Mutating a nanobody against a YopX domain protein

The target is a YopX protein domain-containing protein from Bacillales.

Target sequence: MDKKIQVSRPIKFRAWDVFAKEMDYEVTIDPDGKVAAFNPLDGQYVRGFSDDEKVLMQYTGLKDRNGKEIYEGDVIQMDCGCDSEYGCSHGPWHGYVKWDPETASYELRDMDGRWSGEAFEESMTDEYLVVGNIYETPLEDTP

Starting nanobody (the binder), numbered sequentially: EVQLVESGGGLVQAGGSLRLSCVASGITLDSNLMAWYRQPPGNERDWVATIYGTTTFYADSVKGRFTVSRDNAKNTLYLQMNSLEPEDTATYYCWDAVHEIWGQGTLVTVSS

Here is the predicted structure of the unmutated complex.
Amino acid sequence: MDKKIQVSRPIKFRAWDVFAKEMDYEVTIDPDGKVAAFNPLDGQYVRGFSDDEKVLMQYTGLKDRNGKEIYEGDVIQMDCGCDSEYGCSHGPWHGYVKWDPETASYELRDMDGRWSGEAFEESMTDEYLVVGNIYETPLEDTP
Amino acid sequence: EVQLVESGGGLVQAGGSLRLSCVASGITLDSNLMAWYRQPPGNERDWVATIYGTTTFYADSVKGRFTVSRDNAKNTLYLQMNSLEPEDTATYYCWDAVHEIWGQGTLVTVSS
Repeated sequence: MDKKIQVSRPIKFRAWDVFAKEMDYEVTIDPDGKVAAFNPLDGQYVRGFSDDEKVLMQYTGLKDRNGKEIYEGDVIQMDCGCDSEYGCSHGPWHGYVKWDPETASYELRDMDGRWSGEAFEESMTDEYLVVGNIYETPLEDTP
Repeated sequence: EVQLVESGGGLVQAGGSLRLSCVASGITLDSNLMAWYRQPPGNERDWVATIYGTTTFYADSVKGRFTVSRDNAKNTLYLQMNSLEPEDTATYYCWDAVHEIWGQGTLVTVSS
């Protein structure tokens, strides 16, 4: 019991439906690594969707400070570490989660698309807050 | 195929204004995270401004002079550049986080 080797995290995905402009968290992946399309009448596999039709994003295996699962493409807020007793003029930091094939890992990018200099790692999850993702329109207080 | 096409560049006197446009062509671009960069002659490409939803971020060198905005109905990103300085001379590029693609660039030349 106490020697259960966890080789992998829960393996799951979401997909952005490019046409419908909706995020789908209930996806099946075919053997070619594409989102599977099924006939709605009989449930038979038809084909894999192209990347132009559905964009896959993998669950990173980490959760934010509220327990929300963090996926590739999520926008992360981190509050400043300043002591509020003395006042703080810093605003929160924002970045997004992206897979980096060069390091074979997820990284945090600044909102300008560059690597933030910060690792994306479990030790920092108490600092992370998912506030959106790069595909969906965030809620706005627009005049 | 998605392409980004910048326009609106040109020659302008110092203190003047220009408005750049970036239009996605092909399929509709769904990214809510887009940015402007610029490459001054003989230098590396520098970040200028980013828009995420209605939230905007600016490089210190352009803050207060440049405004990034988006018209989702036209699938177009804008950069309003005011109080232009000769140091703003550069080729300006549009960038999209979802597809990680760049436009062809539009040249802005600010003369003194």

All structures and changes in binding described here are computed predictions, and none has been checked by experiment.

Round 1. The starting design is the first baseline and has no reliable pose, so the contacts of its CDR2 residue Tyr52 are unknown. Is Tyr52→Asn a favorable change?

Result: No, it is predicted to be unfavorable, and the baseline stays. The variant has no dependable pose either, so contacts cannot explain the difference.

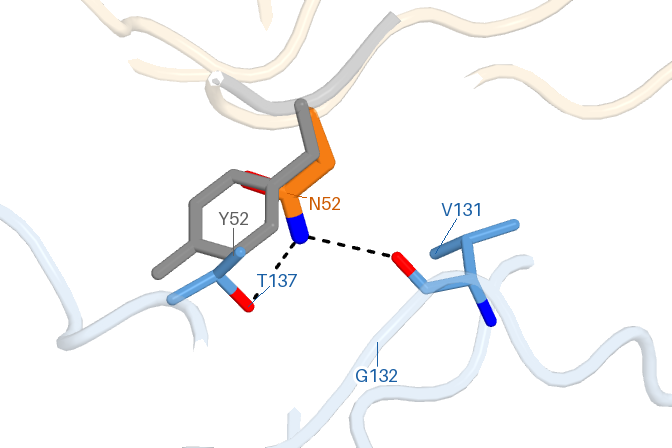
Tyr52→Asn near target Val131, Gly132 and Thr137, with the old binder overlaid on the new pose, the old side chain gray, the new one orange and target residues blue. Each close-up shows one of several predicted models, with close polar atoms joined by dashes; a bond that most other predictions lack is treated as absent in the text.

Round 2. Ser31→Asn in CDR1 comes together with Tyr52→Trp, and neither old residue has known contacts. Should this variant be considered a downgrade?

Result: No, it is a predicted upgrade and becomes the baseline. A credible pose appears, with Asn31 touching and hydrogen bonding to target Thr137. Trp52 rests against target Val75, Met111, Val131, Gly132, Asn133 and Pro138, and hydrogen bonds to the backbone of Asn133 and Glu136. Its broad ring plausibly suits this largely nonpolar patch, though neither mutation can be credited alone.

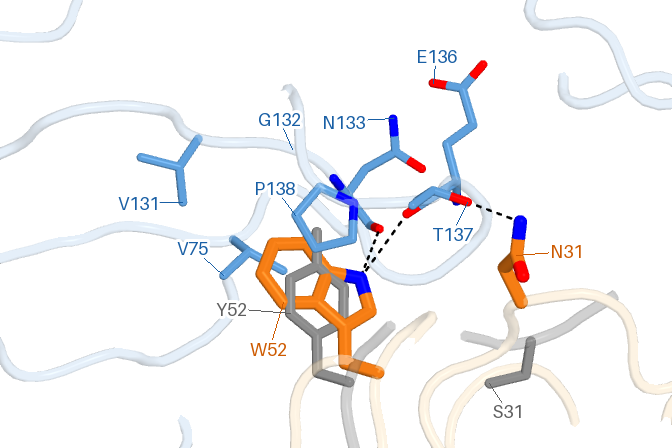
Tyr52→Trp and Ser31→Asn with target Val75, Val131, Gly132, Asn133, Glu136, Thr137 and Pro138.

Round 3. The binder's Val98, in CDR3, lies against target Ile134 and Tyr135. Could Val98→Pro weaken the interaction?

Result: Unlikely; it is predicted to strengthen it, and the mutation is kept. Pro98 holds the same neighbors, while binder Glu100 gains a salt bridge to target Arg109. Proline restricts the backbone and may steady the loop in a useful shape.

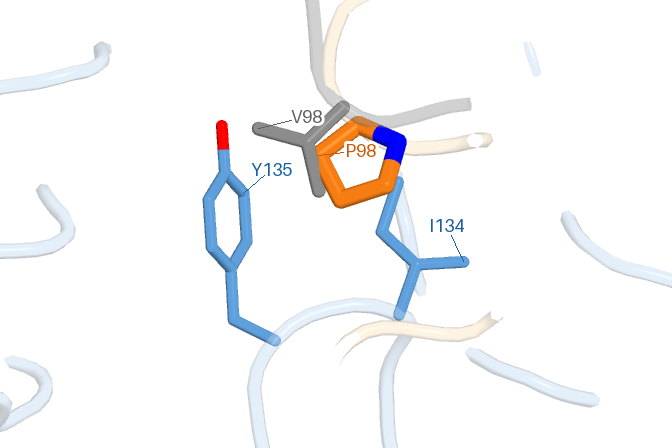
Val98→Pro with target Ile134 and Tyr135.

Round 4. In CDR1, Leu33 touches target Met111 and Ile134 and shares a backbone hydrogen bond with Ile134. In CDR2, Thr55 grazes target Pro138. Do Leu33→Ile and Thr55→Leu together sacrifice binding strength?

Result: Yes, predicted strength falls sharply, and both are dropped. The model can no longer place the binder reliably. Isoleucine branches close to the backbone and might disturb the pairing with Ile134, but the bulkier Leu55 could also be responsible.

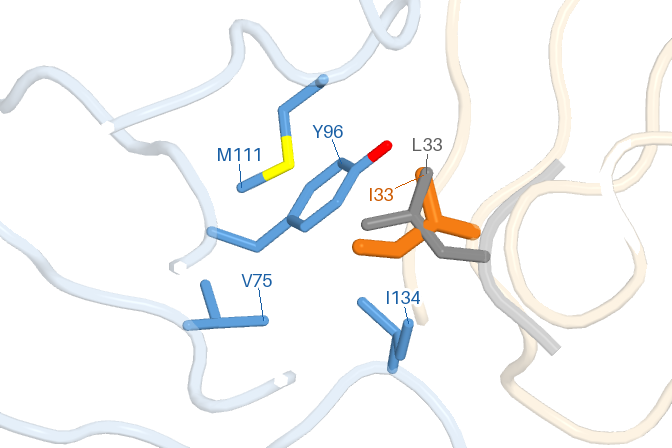
Leu33→Ile with target Val75, Tyr96, Met111 and Ile134.

Round 5. His99, in CDR3, makes no lasting contact with the target. How would His99→Tyr change the binder's engagement?

Result: It weakens predicted engagement, so histidine stays. The tyrosine only brushes target Val18, which does not explain the decline.

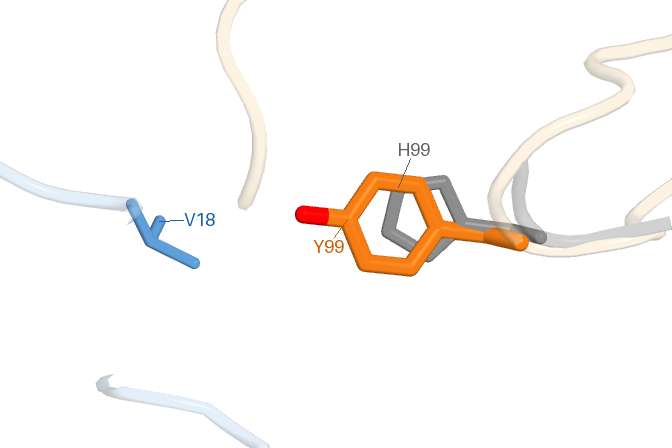
His99→Tyr with target Val18.

Round 6. Glu100, in CDR3, leans on target Lys98 and forms a salt bridge with target Arg109. Is Glu100→Asp favorable for binding?

Result: No, it is predicted to be strongly unfavorable and is discarded. The pose becomes uncertain. Aspartate keeps the charge but is one carbon shorter, which may make Arg109 harder to reach from this baseline.

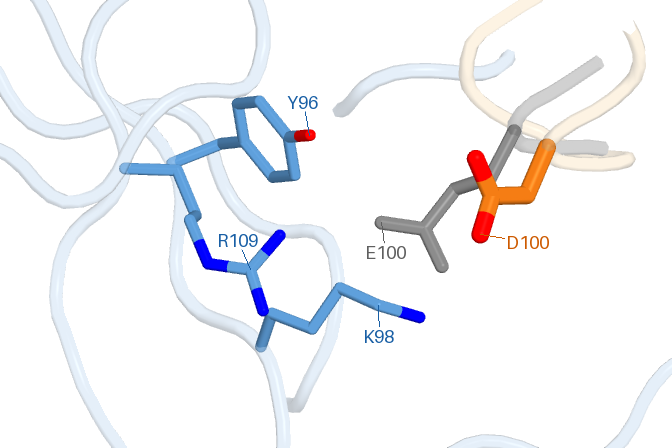
Glu100→Asp with target Tyr96, Lys98 and Arg109.

Round 7. Gly53, in CDR2, lightly touches target Thr137. Would Gly53→Ala be a downgrade from the baseline?

Result: Yes, a predicted downgrade, and glycine remains. No trustworthy pose emerges. The added methyl may crowd the target, or the loop may need a backbone shape that glycine adopts more easily.

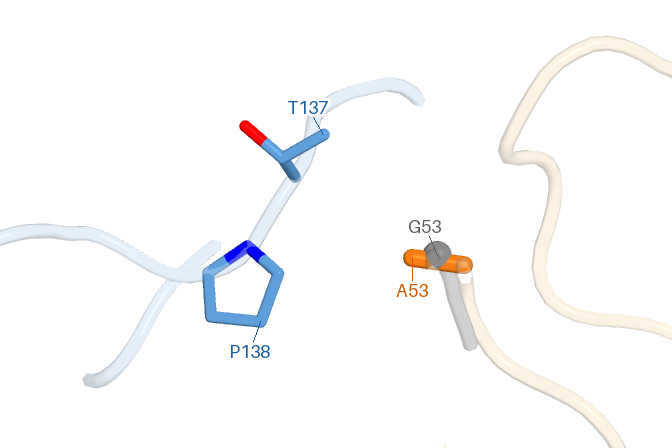
Gly53→Ala with target Thr137 and Pro138.

Round 8. Asn32, in CDR1, makes only glancing contact with target Ile134 and Tyr135. Could Asn32→Phe weaken the interaction?

Result: Unlikely; the model expects a stronger one, and the variant becomes the baseline. Phe32 settles against target Trp16 and Tyr135, and binder Ala97 gains contact with target Ile134. These aromatic neighbors probably suit a nonpolar ring better than a small amide.

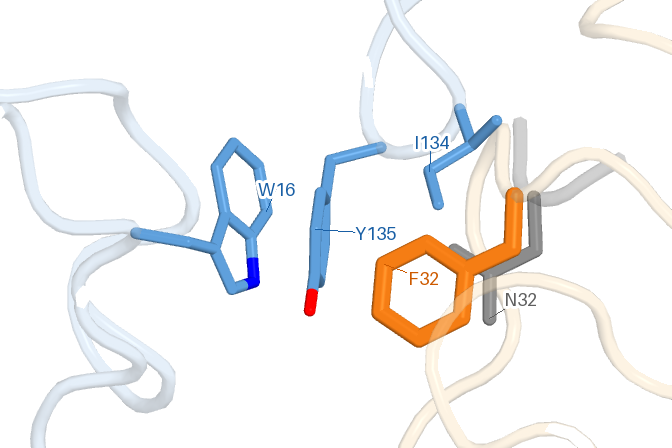
Asn32→Phe with target Trp16, Ile134 and Tyr135.

Round 9. With Phe32 in place, the binder's Glu100 still touches target Lys98 and pairs with Arg109. Does Glu100→Asp sacrifice binding strength in this setting?

Result: Yes, predicted strength drops, and glutamate stays. Asp100 forms a salt bridge with target Lys98 instead of Arg109, and the backbone of binder Pro98 gains a hydrogen bond to target Tyr135. These apparently do not make up for the contacts of the longer side chain.

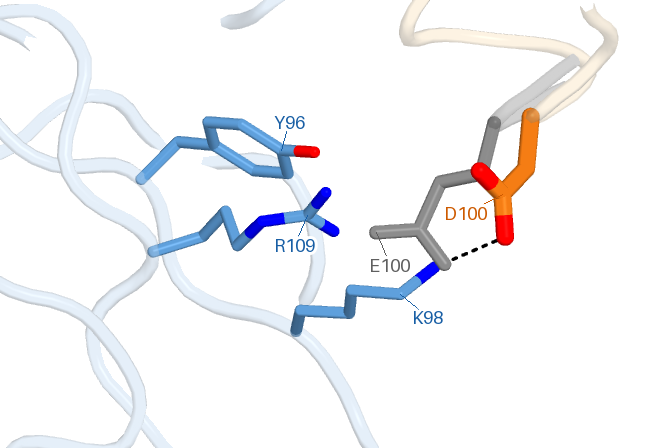
Glu100→Asp with target Tyr96, Lys98 and Arg109.

Round 10. The binder's Thr55 just reaches target Pro138. How would Thr55→Ser change engagement?

Result: Engagement is predicted to weaken, so the baseline holds. Serine makes the same faint contact, leaving the cause unclear. Threonine's methyl might help shape CDR2.

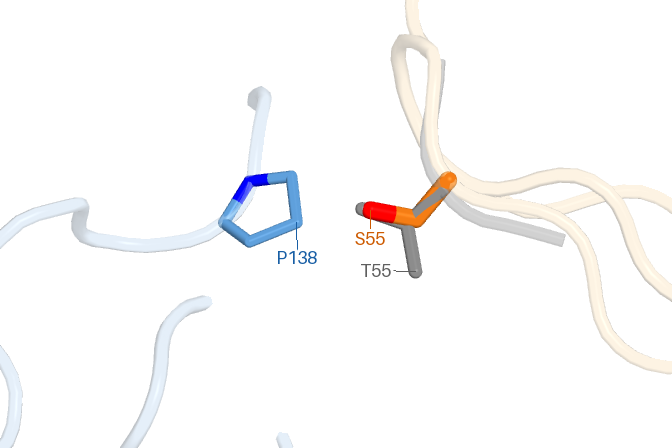
Thr55→Ser with target Pro138.

Round 11. The binder's Pro98 sits against target Ile134 and Tyr135, and its backbone hydrogen bonds to target Lys98. Is Pro98→Arg a favorable change?

Result: No, the prediction is far worse, and proline is retained. The binder loses its well-defined pose. Long, flexible and charged, arginine is probably a poor match for a spot that accommodates compact, nonpolar valine and proline.

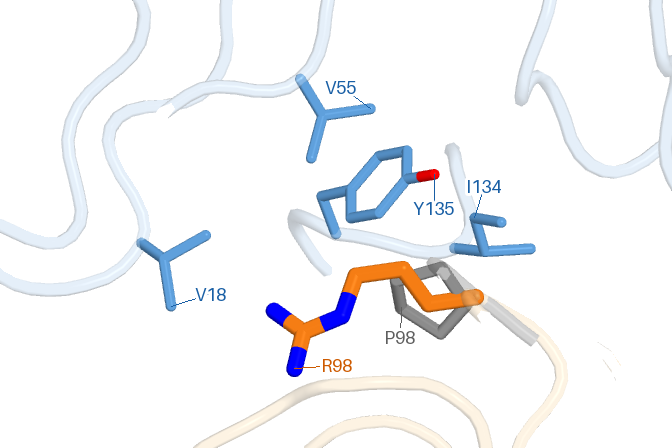
Pro98→Arg with target Val18, Val55, Ile134 and Tyr135.

Round 12. Trp95, at the start of CDR3, skims target Tyr96. Should Trp95→Phe count as a downgrade?

Result: No, it is a predicted upgrade and is carried forward. Phe95 touches Tyr96 just as lightly, so the contacts do not account for the gain. The smaller ring may fit better at the base of the loop.

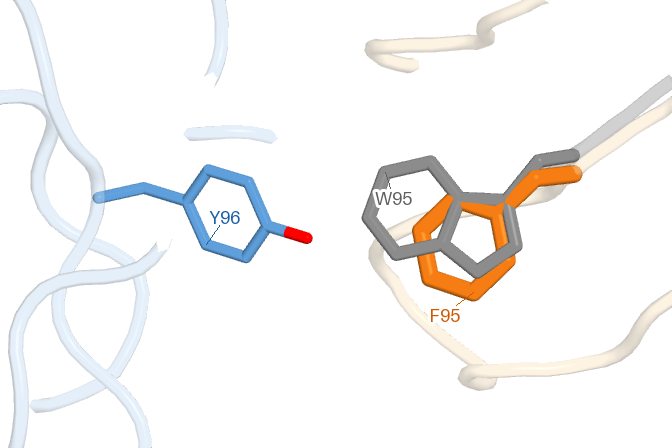
Trp95→Phe with target Tyr96.

Round 13. Leu29, in CDR1, has no consistent target contact, while Glu100 meets target Lys98 and bridges to Arg109. Could Leu29→Ile with Glu100→Asp weaken the interaction?

Result: Unlikely; predicted binding stays similar, and the baseline is unchanged. Ile29 also lacks steady contacts. Asp100 lies against target Lys98 and forms salt bridges with both it and Arg109, while binder Pro98 loses its backbone hydrogen bond to that lysine. Aspartate may be tolerable when it keeps Arg109, although Ile29 or the newer baseline could contribute.

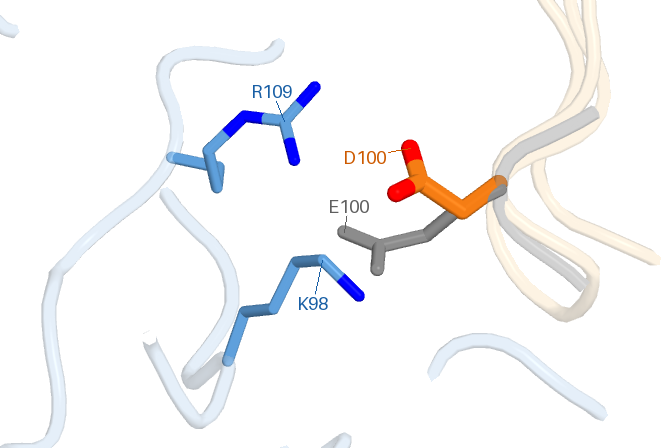
Glu100→Asp with target Lys98 and Arg109.

Round 14. In the baseline carrying Phe32 and Phe95, His99 still has no stable partner on the target. Does His99→Tyr sacrifice binding strength here?

Result: No, predicted strength is roughly preserved, but the mutation is not adopted. Tyr99 grazes target Val18 and Val55. As in round 5, such marginal contact seems to offer no benefit.

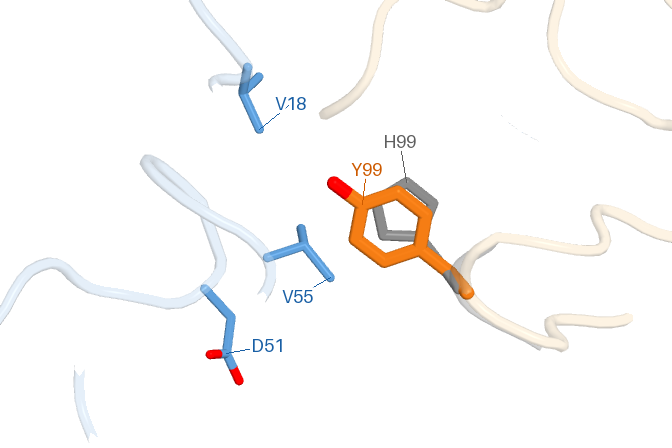
His99→Tyr with target Val18, Asp51 and Val55.

Round 15. Ala97, in CDR3, nestles against target Tyr96 and Ile134. How would Ala97→Phe change engagement?

Result: It weakens modelled engagement, and alanine stays. Phe97 keeps Tyr96 but trades Ile134 for target Met111. Binder Trp47 loses contact with Met111, Trp52 no longer rests on target Asn133, and Pro98 loses its backbone hydrogen bond to target Lys98. The ring is probably too large and shifts the surrounding interface.

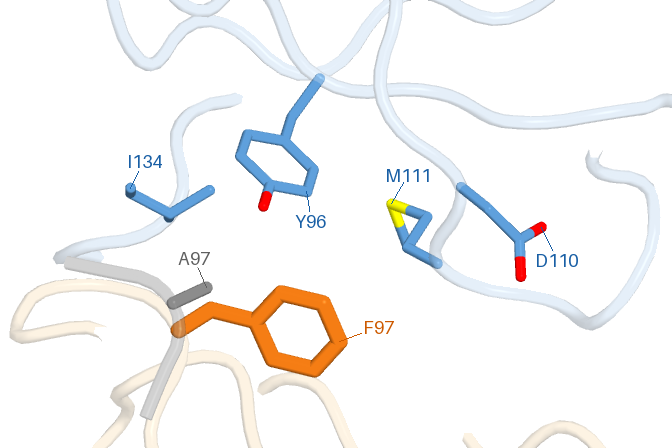
Ala97→Phe with target Tyr96, Asp110, Met111 and Ile134.

The best design overall comes from round 12 and carries Ser31→Asn, Asn32→Phe, Tyr52→Trp, Trp95→Phe and Val98→Pro. It is predicted to bind far better than the start, with a confidently modelled interface.

Final sequence: EVQLVESGGGLVQAGGSLRLSCVASGITLDNFLMAWYRQPPGNERDWVATIWGTTTFYADSVKGRFTVSRDNAKNTLYLQMNSLEPEDTATYYCFDAPHEIWGQGTLVTVSS

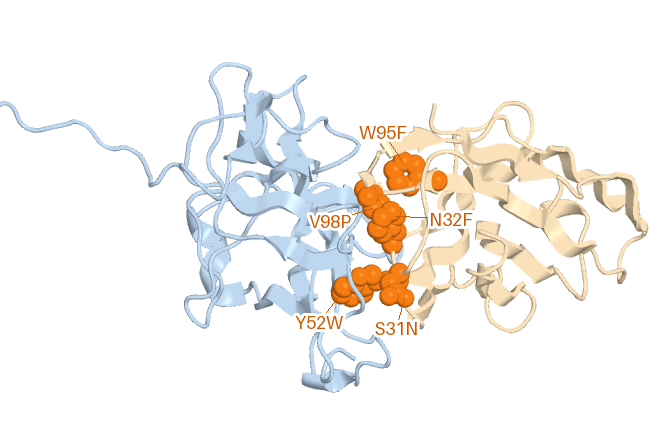
The whole final complex, with the target pale blue, the binder pale orange and side chains that differ from the start as orange spheres.

The predictions favor a binder that covers the target's nonpolar surface around Met111, Ile134 and Tyr135. On the binder, that means tryptophan at 52 for the patch around target Val75 and Pro138, an aromatic ring at 32 for target Trp16 and Tyr135, and leucine at 33, paired backbone to backbone with Ile134. CDR3 does best with phenylalanine at 95, a small alanine at 97 and a rigid proline at 98. Binder Trp47, Thr50 and Phe57 also surround Met111, and Asn31 meets target Thr137, though none was tested alone.

The target's basic residues pair with acidic partners. Glutamate at binder position 100 is the more dependable choice for target Arg109, while the untested Asp30 and Asp60 bridge to target Lys21 and Arg114. Binder Lys63 brings a like charge close to Arg114, with unknown effect.

The predictions argue against bulk at binder position 97, arginine at 98, asparagine at 52, alanine at 53, serine at 55, and Ile33 combined with Leu55. Tyrosine at 99 brings no predicted gain.